# Side-chain swaps in a minibinder against a DUF2911 domain-containing protein

The target is a DUF2911 domain-containing protein from the Bacteroidota/Chlorobiota group.

Target sequence: MSIPFSRPLTLLFSVGLLGLMATAPATAQERGNEEPRTSPNAAVSQTIGTTEVRLTYGRPQVNGRTIFGGLVPYDEVWRTGANEATTISVSSDVTVEGEPLPAGTYSLYTIPGPDSWTIIFNNVANQWGTQYNQNEDALRVDVTPGSAPQHEMMTFVFEEVTNTSGTCVLYWAEARVPFEIQVAEN

Starting binder sequence: SYEKLKEVIKEIVKEYYKEYKELGSNKSPLLSKILLEIYKRLKEKGLKFKWNTDVPEILQEIAEELEEEGGEEAEEKMEAAEAVLEYYNEI

Co-folded model of the target and the binder:
């Protein structure tokens, strides 16, 4: 039976496996996995103390292009990944660059700049990346970007992880964009 | 205004869609050029816009309007606009 053209459907909602008996609405995952993507989906997770920090995102490639200051202009909001909004969830309250961020799931946006980047945590996580509305911002912090060897595919990693802190780092092109996450000690 | 943003972007699509269609492979340099021209021209005209939200929304609207218009030329412009939008979603 073909799906009507209103297309709410994708791979909606998970399969833990096998409960696809009814014509499930198509929702497999928020970030469609039904076909290979030019910018593949990724996830990364890190426990800091007993708090889990998890990101999901799409990984664009440089492909010989000028990224920051070019196709991603400075001083404009950037969806910080491809396609659907990058999400970041924290399982307990944390601080980011010294500012409080309550437990929850947020979308993550940035404003690149040559000397400073703003990292934006936004309350609407389940959206296409271009649907950003700054009235829903939960937190903005400024960080200093650094340089790195070329990263062809955008990558989030965690560095310098201790029982109370870790650095979440965005690498893409020649940029290194860190922000510090701290959790409460037990 | 929003309508002025849309007029500028429509003009750029009109300027580039034939080159887009005629390129055989490796369209990425042209798509980059089109996106850079959009940003540059909007800034030069002093128009206020949200790069993350207005530009992709307008590209989508342009493609939808061209789909409704129909005909070979409109379809070719629609394909160029959609290609620019798809390329935008990969950065």
């Amino acid at each position: 039976m073909s799906i009507p053209f209103s297309r709410p459907l994708t791979l909606l909602f998970s399969v833990g496996l096998l409960g696809l008996m009814a014509t499930a609405p198509a929702t497999a995952q928020e970030r469609g996995n039904e076909e290979p993507r030019t910018s593949p989906n990724a996830a990364v997770s890190q426990t800091i103390g007993t708090t889990e920090v998890r990101l999901t995102y799409g990984r664009p490639q440089v492909n010989g292009r000028t990224i920051f200051g070019g196709l991603v202009p400075y001083d404009e909001v950037w969806r910080t990944g491809a396609n659907e909004a990058t999400t970041i969830s924290v399982s307990s309250d944390v601080t980011v660059e010294g500012e409080p961020l309550p437990a929850g799931t947020y979308s993550l946006y940035t404003i690149p700049g040559p000397d400073s980047w703003t990292i934006i945590f936004n309350n609407v996580a389940n959206q296409w990346g271009t649907q950003y509305n700054q009235n829903e911002d939960a937190l903005r912090v400024d960080v200093t970007p650094g340089s790195a060897p070329q990263h062809e595919m955008m990558t989030f990693v965690f560095e310098e992880v201790t029982n109370t802190s870790g650095t979440c780092v965005l690498y893409w092109a020649e940029a290194r964009v860190p922000f510090e996450i701290q959790v409460a000690e037990n | 205004s929003y309508e002025k943003l849309k007029e500028v972007i429509k003009e750029i699509v009109k300027e580039y869609y034939k080159e887009y269609k005629e390129l055989g492979s490796n369209k990425s340099p042209l798509l980059s050029k089109i996106l850079l021209e959009i940003y540059k021209r909007l800034k030069e005209k002093g128009l206020k816009f949200k790069w993350n939200t207005d530009v992709p929304e307008i590209l989508q609207e342009i493609a939808e309007e061209l789909e409704e218009e129909g005909g070979e030329e409109a379809e070719e412009k629609m394909e160029a606009a959609e290609a620019v939008l798809e390329y935008y979603n990969e950065i």

Every structure and outcome described here is a computed prediction, not a measurement.

(1) The first variant carries N52→Q and E90→R. In the starting binder, N52 rests against target V77 and hydrogen-bonds to the backbone of R79 and G129, while E90 meets target T38 and hydrogen-bonds to S39. If these swaps are made, the starting design is predicted to remain by far the better binder, so it stays the incumbent. Q52 lies against target W78, R79 and T130 but loses the G129 bond, and R90 loses the S39 bond. Either loss could contribute.

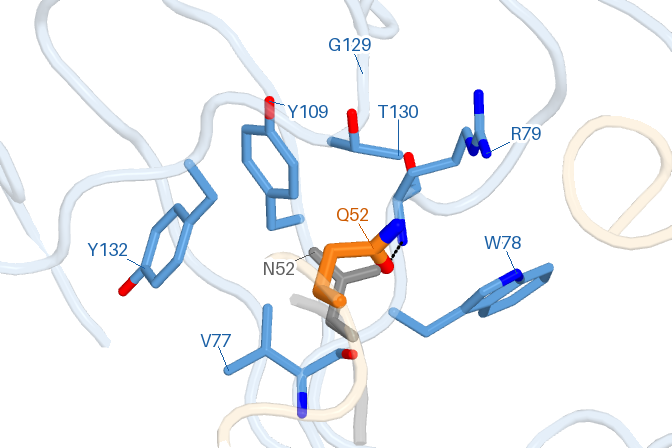
N52→Q near target V77, R79, G129 and T130, with the old side chain gray, the new one orange and target residues blue. These views use one predicted model apiece and draw its polar contacts as dashes; the text follows the consensus of the predictions, so the two can differ.

(2) The swap T53→I alters a helix 3 residue that leans on target Y132. It renders the binder far less potent in predicted binding. I53 reaches target T130, Q131 and Y132, but the pose shifts and binder N89 loses its hydrogen bonds to target N83 and W128. The bulkier side chain may gain local contact at the expense of the fit elsewhere.

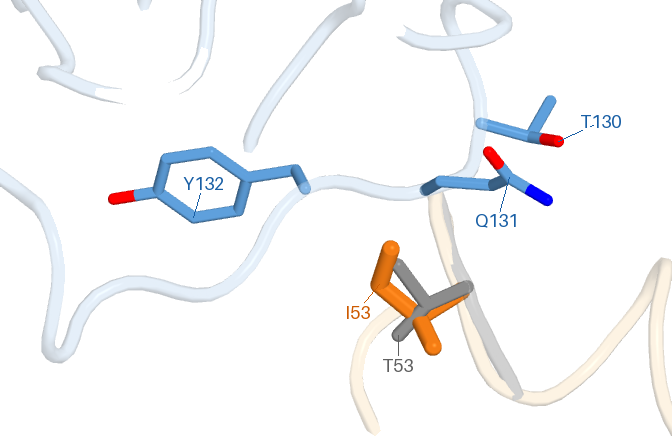
T53→I beside target T130, Q131 and Y132, with the old binder laid onto the new pose.

(3) This variant pairs Y39→D with Y87→Q. Binder Y39 covers target P73 and hydrogen-bonds to E76, and binder Y87 lies against target R65. Set against the incumbent, the variant is expected to bind far more weakly. It cannot be placed reliably on the target, so its contacts are unknown. Removing two aromatic rings and putting an acid near target E76 are both plausible causes.

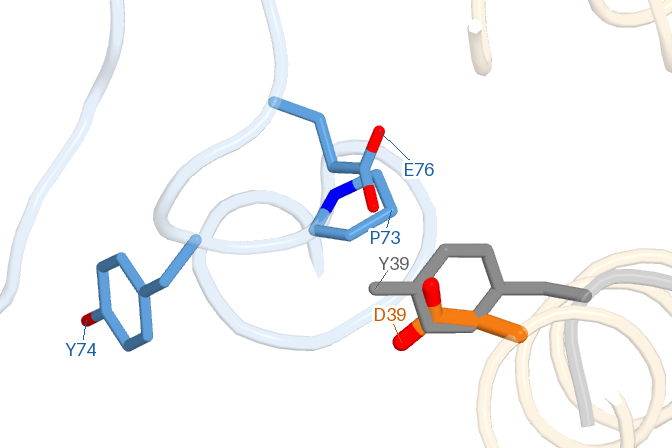
Y39→D with target P73, Y74 and E76.

(4) The swaps S32→K, N52→S, E90→V and I91→S come together. Binder S32 and I91 both touch target L71, N52 bonds to the target backbone at R79 and G129, and E90 bonds to target S39. The set pushes predicted binding sharply downward. No dependable pose emerges, and with so many interface positions altered, no single swap can be blamed.

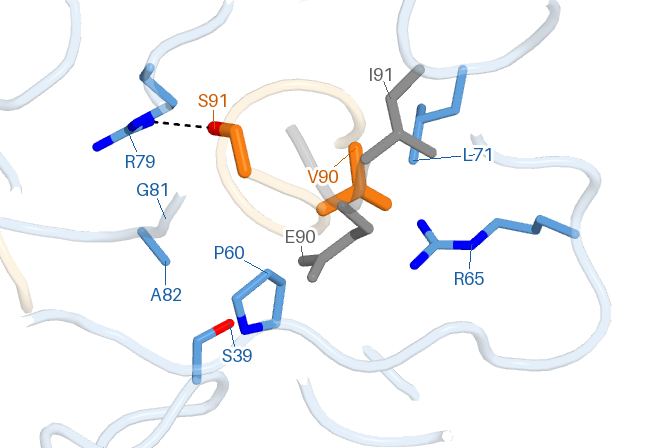
E90→V and I91→S among target S39, P60, R65, L71 and R79.

(5) The lone swap N52→V removes the amide that hydrogen-bonds to the backbone of target R79 and G129. Its effect is to raise predicted affinity, and the variant becomes the incumbent. V52 nestles against target V77, R79 and Y132, although binder N89 loses some contacts. A compact nonpolar group probably suits this patch, where valine, an aromatic ring and the aliphatic stem of arginine can offer hydrophobic surface.

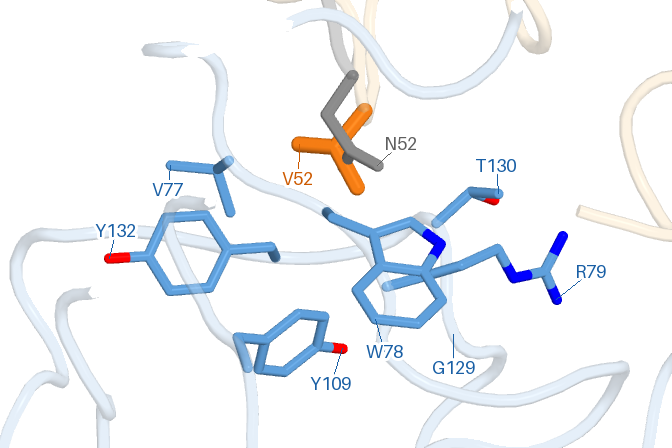
N52→V among target V77, W78, R79 and Y132.

(6) This variant combines T53→L, P56→L, E64→W and L85→H. Binder T53 sits against target Q131 and Y132, and P56 against target T130; the other two make no lasting contact. Should the swaps go ahead, the incumbent is expected to be much the better binder. W64 reaches target R7, but the pose moves and binder V52 leaves target V77 and R79. As in variant 2, added bulk at position 53 may displace the binder, though here it is not isolated.

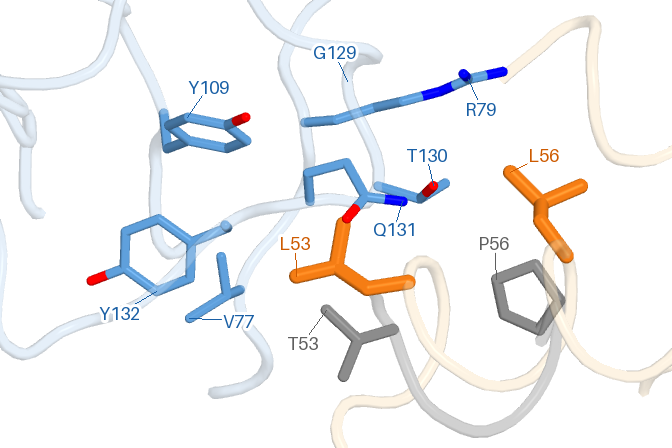
T53→L and P56→L near target T130, Q131 and Y132.

(7) The swaps are F49→Y, A63→E, E79→R and E82→G. Of these binder residues, F49 grazes target E76 and the rest have no steady partner. Together they leave the modelled binder far less potent. Y49 hydrogen-bonds to target E76, while binder Y39 loses its hold on that residue. The tyrosines may compete for one carboxylate, and glycine may destabilize helix 4, but the effects cannot be separated.

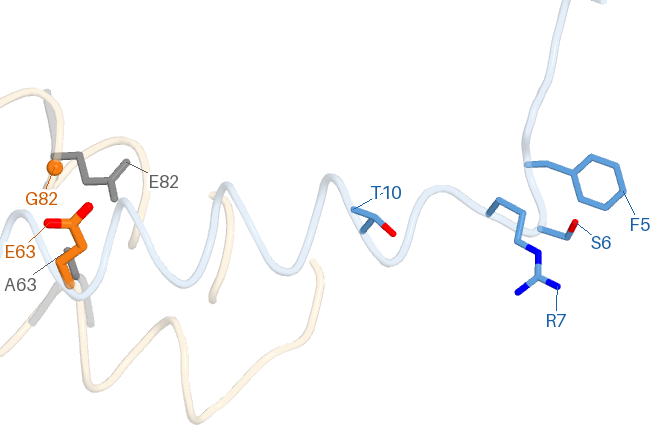
E82→G and A63→E with target F5, S6, R7 and T10.

(8) Here P56→F, E64→D, E82→I and E90→W are combined. Binder P56 touches target T130, E90 engages target T38, S39 and R65, and the other two lack stable contacts. Compared with the incumbent, the variant is predicted to bind much more weakly. Its placement is uncertain. Large rings at two interface positions may be hard to accommodate, and tryptophan cannot reproduce the hydrogen bonding of a carboxylate.

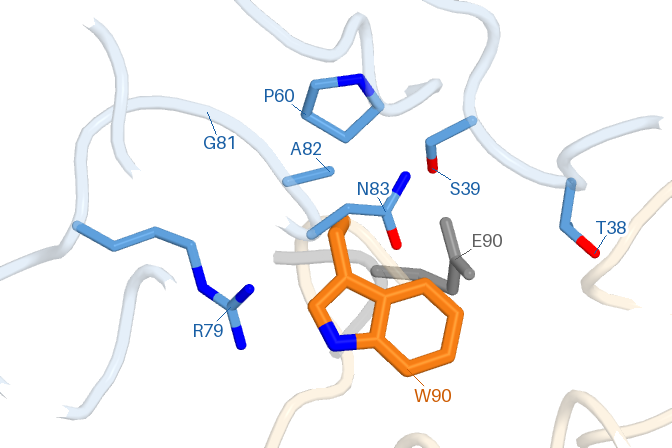
E90→W among target T38, S39, P60, R79 and N83.

(9) The swap L35→E replaces a helix 2 leucine that rests on target L71. It drives computed binding steeply downward. No trustworthy pose is found. Because this swap stands alone, it marks position 35 as important, most likely because a charge is costly to bury against a leucine.

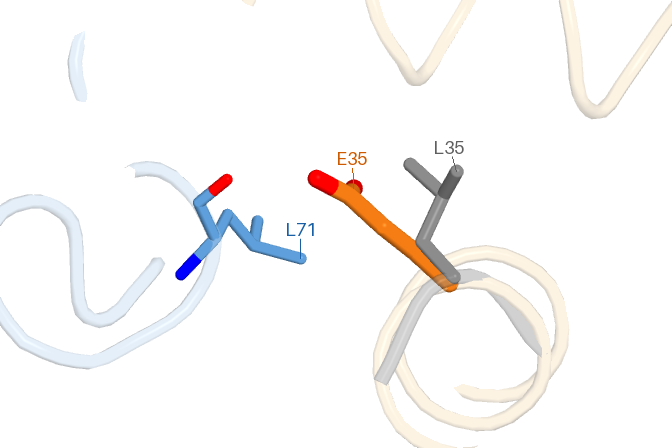
L35→E beside target L71, with the variant laid onto the earlier design's pose.

(10) The swap E82→H changes a helix 4 residue with no persistent target contact. It leaves predicted affinity about the same, and the incumbent is kept. H82 also finds no steady partner, which probably explains why the change matters so little.

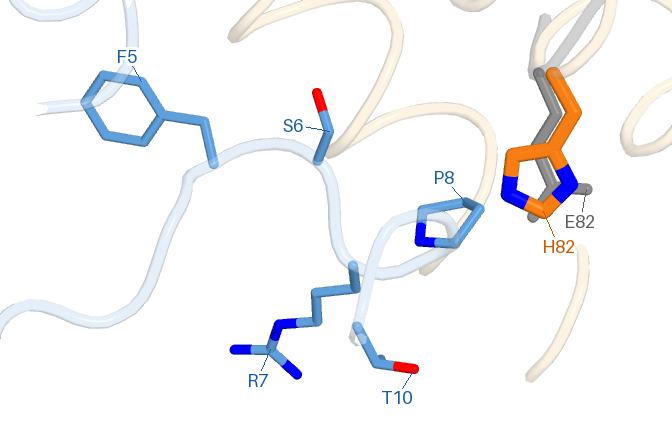
E82→H with target F5, S6, R7 and P8.

(11) This variant joins L36→I to Q60→N. Binder L36 lies over target G70 and L71, and Q60 brushes target I3. If both swaps are made, the incumbent is expected to be roughly matched as a binder, so neither is carried forward. I36 only skims the same two residues, and N60 lightly touches target F5 and R7. Position 36 seems to tolerate a looser aliphatic contact.

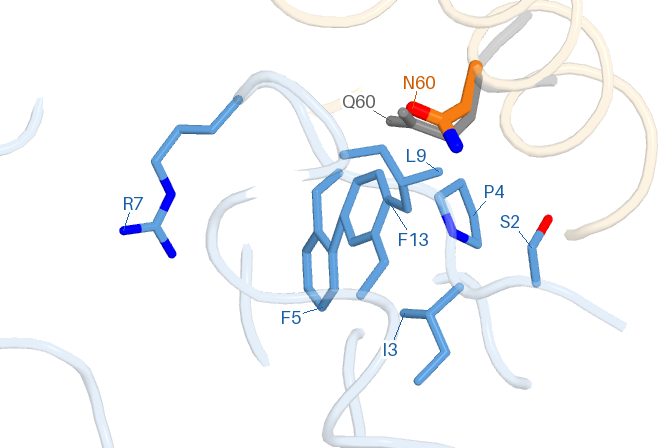
Q60→N near target I3, F5 and R7.

(12) Now L36→I is paired with Y88→F. Binder L36 covers target G70 and L71, while Y88 makes only glancing contact with target R79 and T130. The pair renders the binder more potent in prediction, and both swaps join V52 in the incumbent. In a shifted pose, I36 rests on target G70, F88 settles on target T130, and binder N89 regains its hydrogen bonds to target N83 and W128. Variant 11 hints that losing the tyrosine hydroxyl is the useful change, but Y88→F is not tested alone.

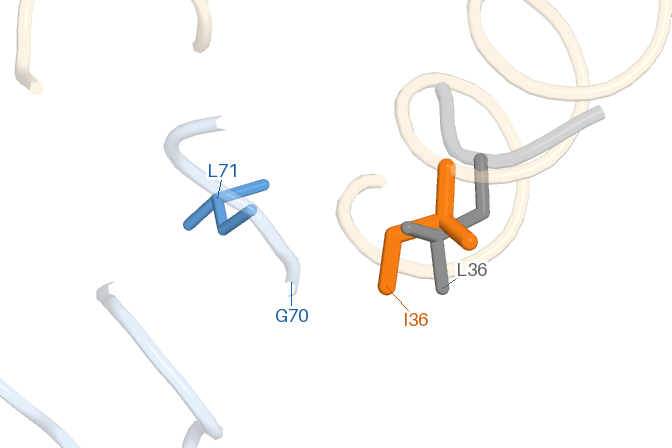
L36→I beside target G70 and L71.

(13) The swaps S32→H and F49→A affect two light contacts, binder S32 with target R65 and L71, and binder F49 with target E76. Relative to the incumbent, the variant is modelled as binding far more weakly. H32 presses on target L71 and A49 still grazes E76, so the contacts do not explain the drop. The phenylalanine may help support the binder's own fold.

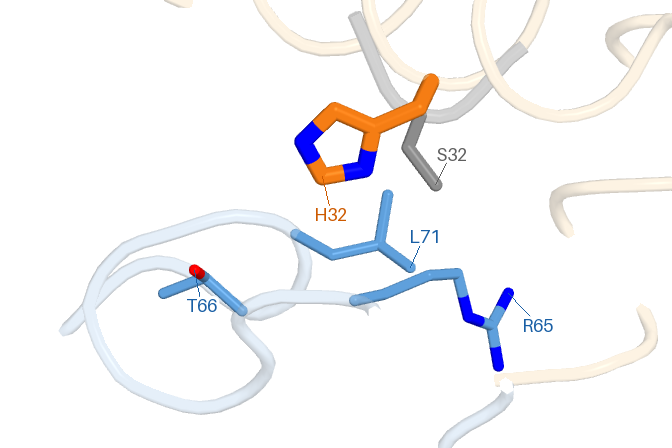
S32→H near target R65, T66 and L71.

(14) This variant carries S28→L, E57→Q, Q60→F and Y87→V. Binder S28 brushes target R65, Q60 brushes target R7, and E57 has no steady partner; Y87 hydrogen-bonds to target R65 and touches L71. The set pushes predicted binding upward, and all four swaps enter the incumbent. L28 lies against target N63 and R65, V87 keeps only faint contact, and Q57 and F60 have no lasting partners. Binder I91 also gains target W172. The leucine may take over packing that the tyrosine gives up, though no swap can be credited individually.

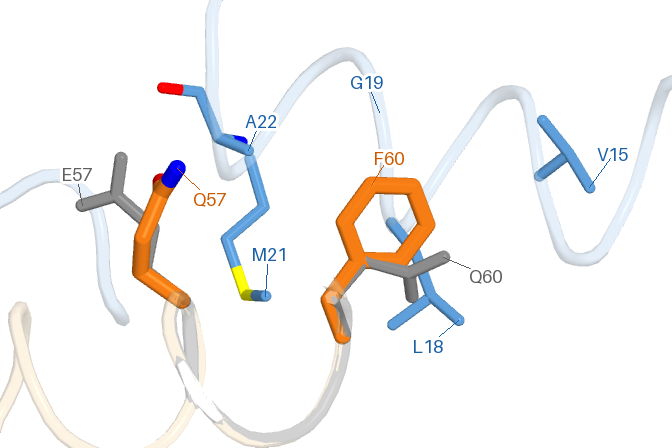
Q60→F and E57→Q with target V15, L18, M21 and A22, the old binder laid onto the new pose.

(15) The swaps are S32→W, Y39→I, V52→Y and N89→Y. Binder S32 touches target R65, Y39 holds target P73 and E76, V52 meets target V77, R79 and Y132, and N89 hydrogen-bonds to target R79, N83 and W128. Their joint effect is to lower predicted affinity greatly, and the incumbent stands. The variant has no reliable pose. Crowding by three new aromatic groups and the loss of hydrogen bonds are both possible reasons.

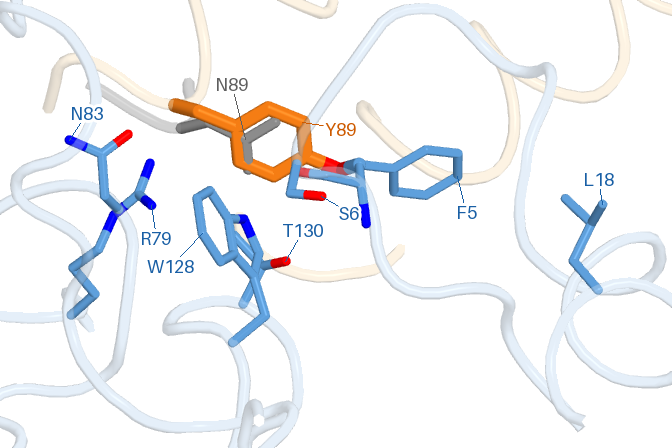
N89→Y among target R79, N83, W128 and T130.

The best design overall is variant 14, which carries S28→L, L36→I, N52→V, E57→Q, Q60→F, Y87→V and Y88→F and is predicted to bind far better than the start.

Final binder sequence: SYEKLKEVIKEIVKEYYKEYKELGSNKLPLLSKILIEIYKRLKEKGLKFKWVTDVPQILFEIAEELEEEGGEEAEEKMEAAEAVLEVFNEI

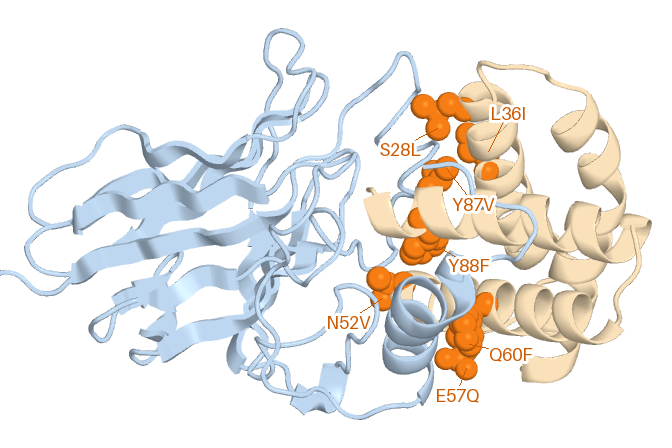
The whole final complex, with the target pale blue, the binder pale orange and side chains that differ from the start as orange spheres.

Against this target, the predictions favor nonpolar packing bordered by specific polar contacts. On binder helix 2, that means aliphatic residues at 35 and 36 over target G70 and L71, with Y39 and K43 bonding to target E76. The best design also places L28 against target N63 and R65. On helix 3, W51 covers target P73 and E76, and the compact V52, T53 and P56 fit the surface formed by target V77, R79, T130 and Y132. Valine at 52 is the only gain traced to a single swap.

At the binder's C-terminal end, the favored arrangement has F88 on target T130, N89 hydrogen-bonding to target R79, N83 and W128, E90 beside target T38 and S39, and I91 against target L71 and W172. Binder E67 and E82 form salt bridges with target R7 in the final complex, although histidine at 82 is tolerated in an earlier design.

The predictions disfavor an acid at binder position 35 and a bulkier aliphatic residue at 53. Less certainly, since the evidence comes from combined swaps, they also argue against large side chains at 32 and 56 and against replacing binder Y39, F49, N89 or E90.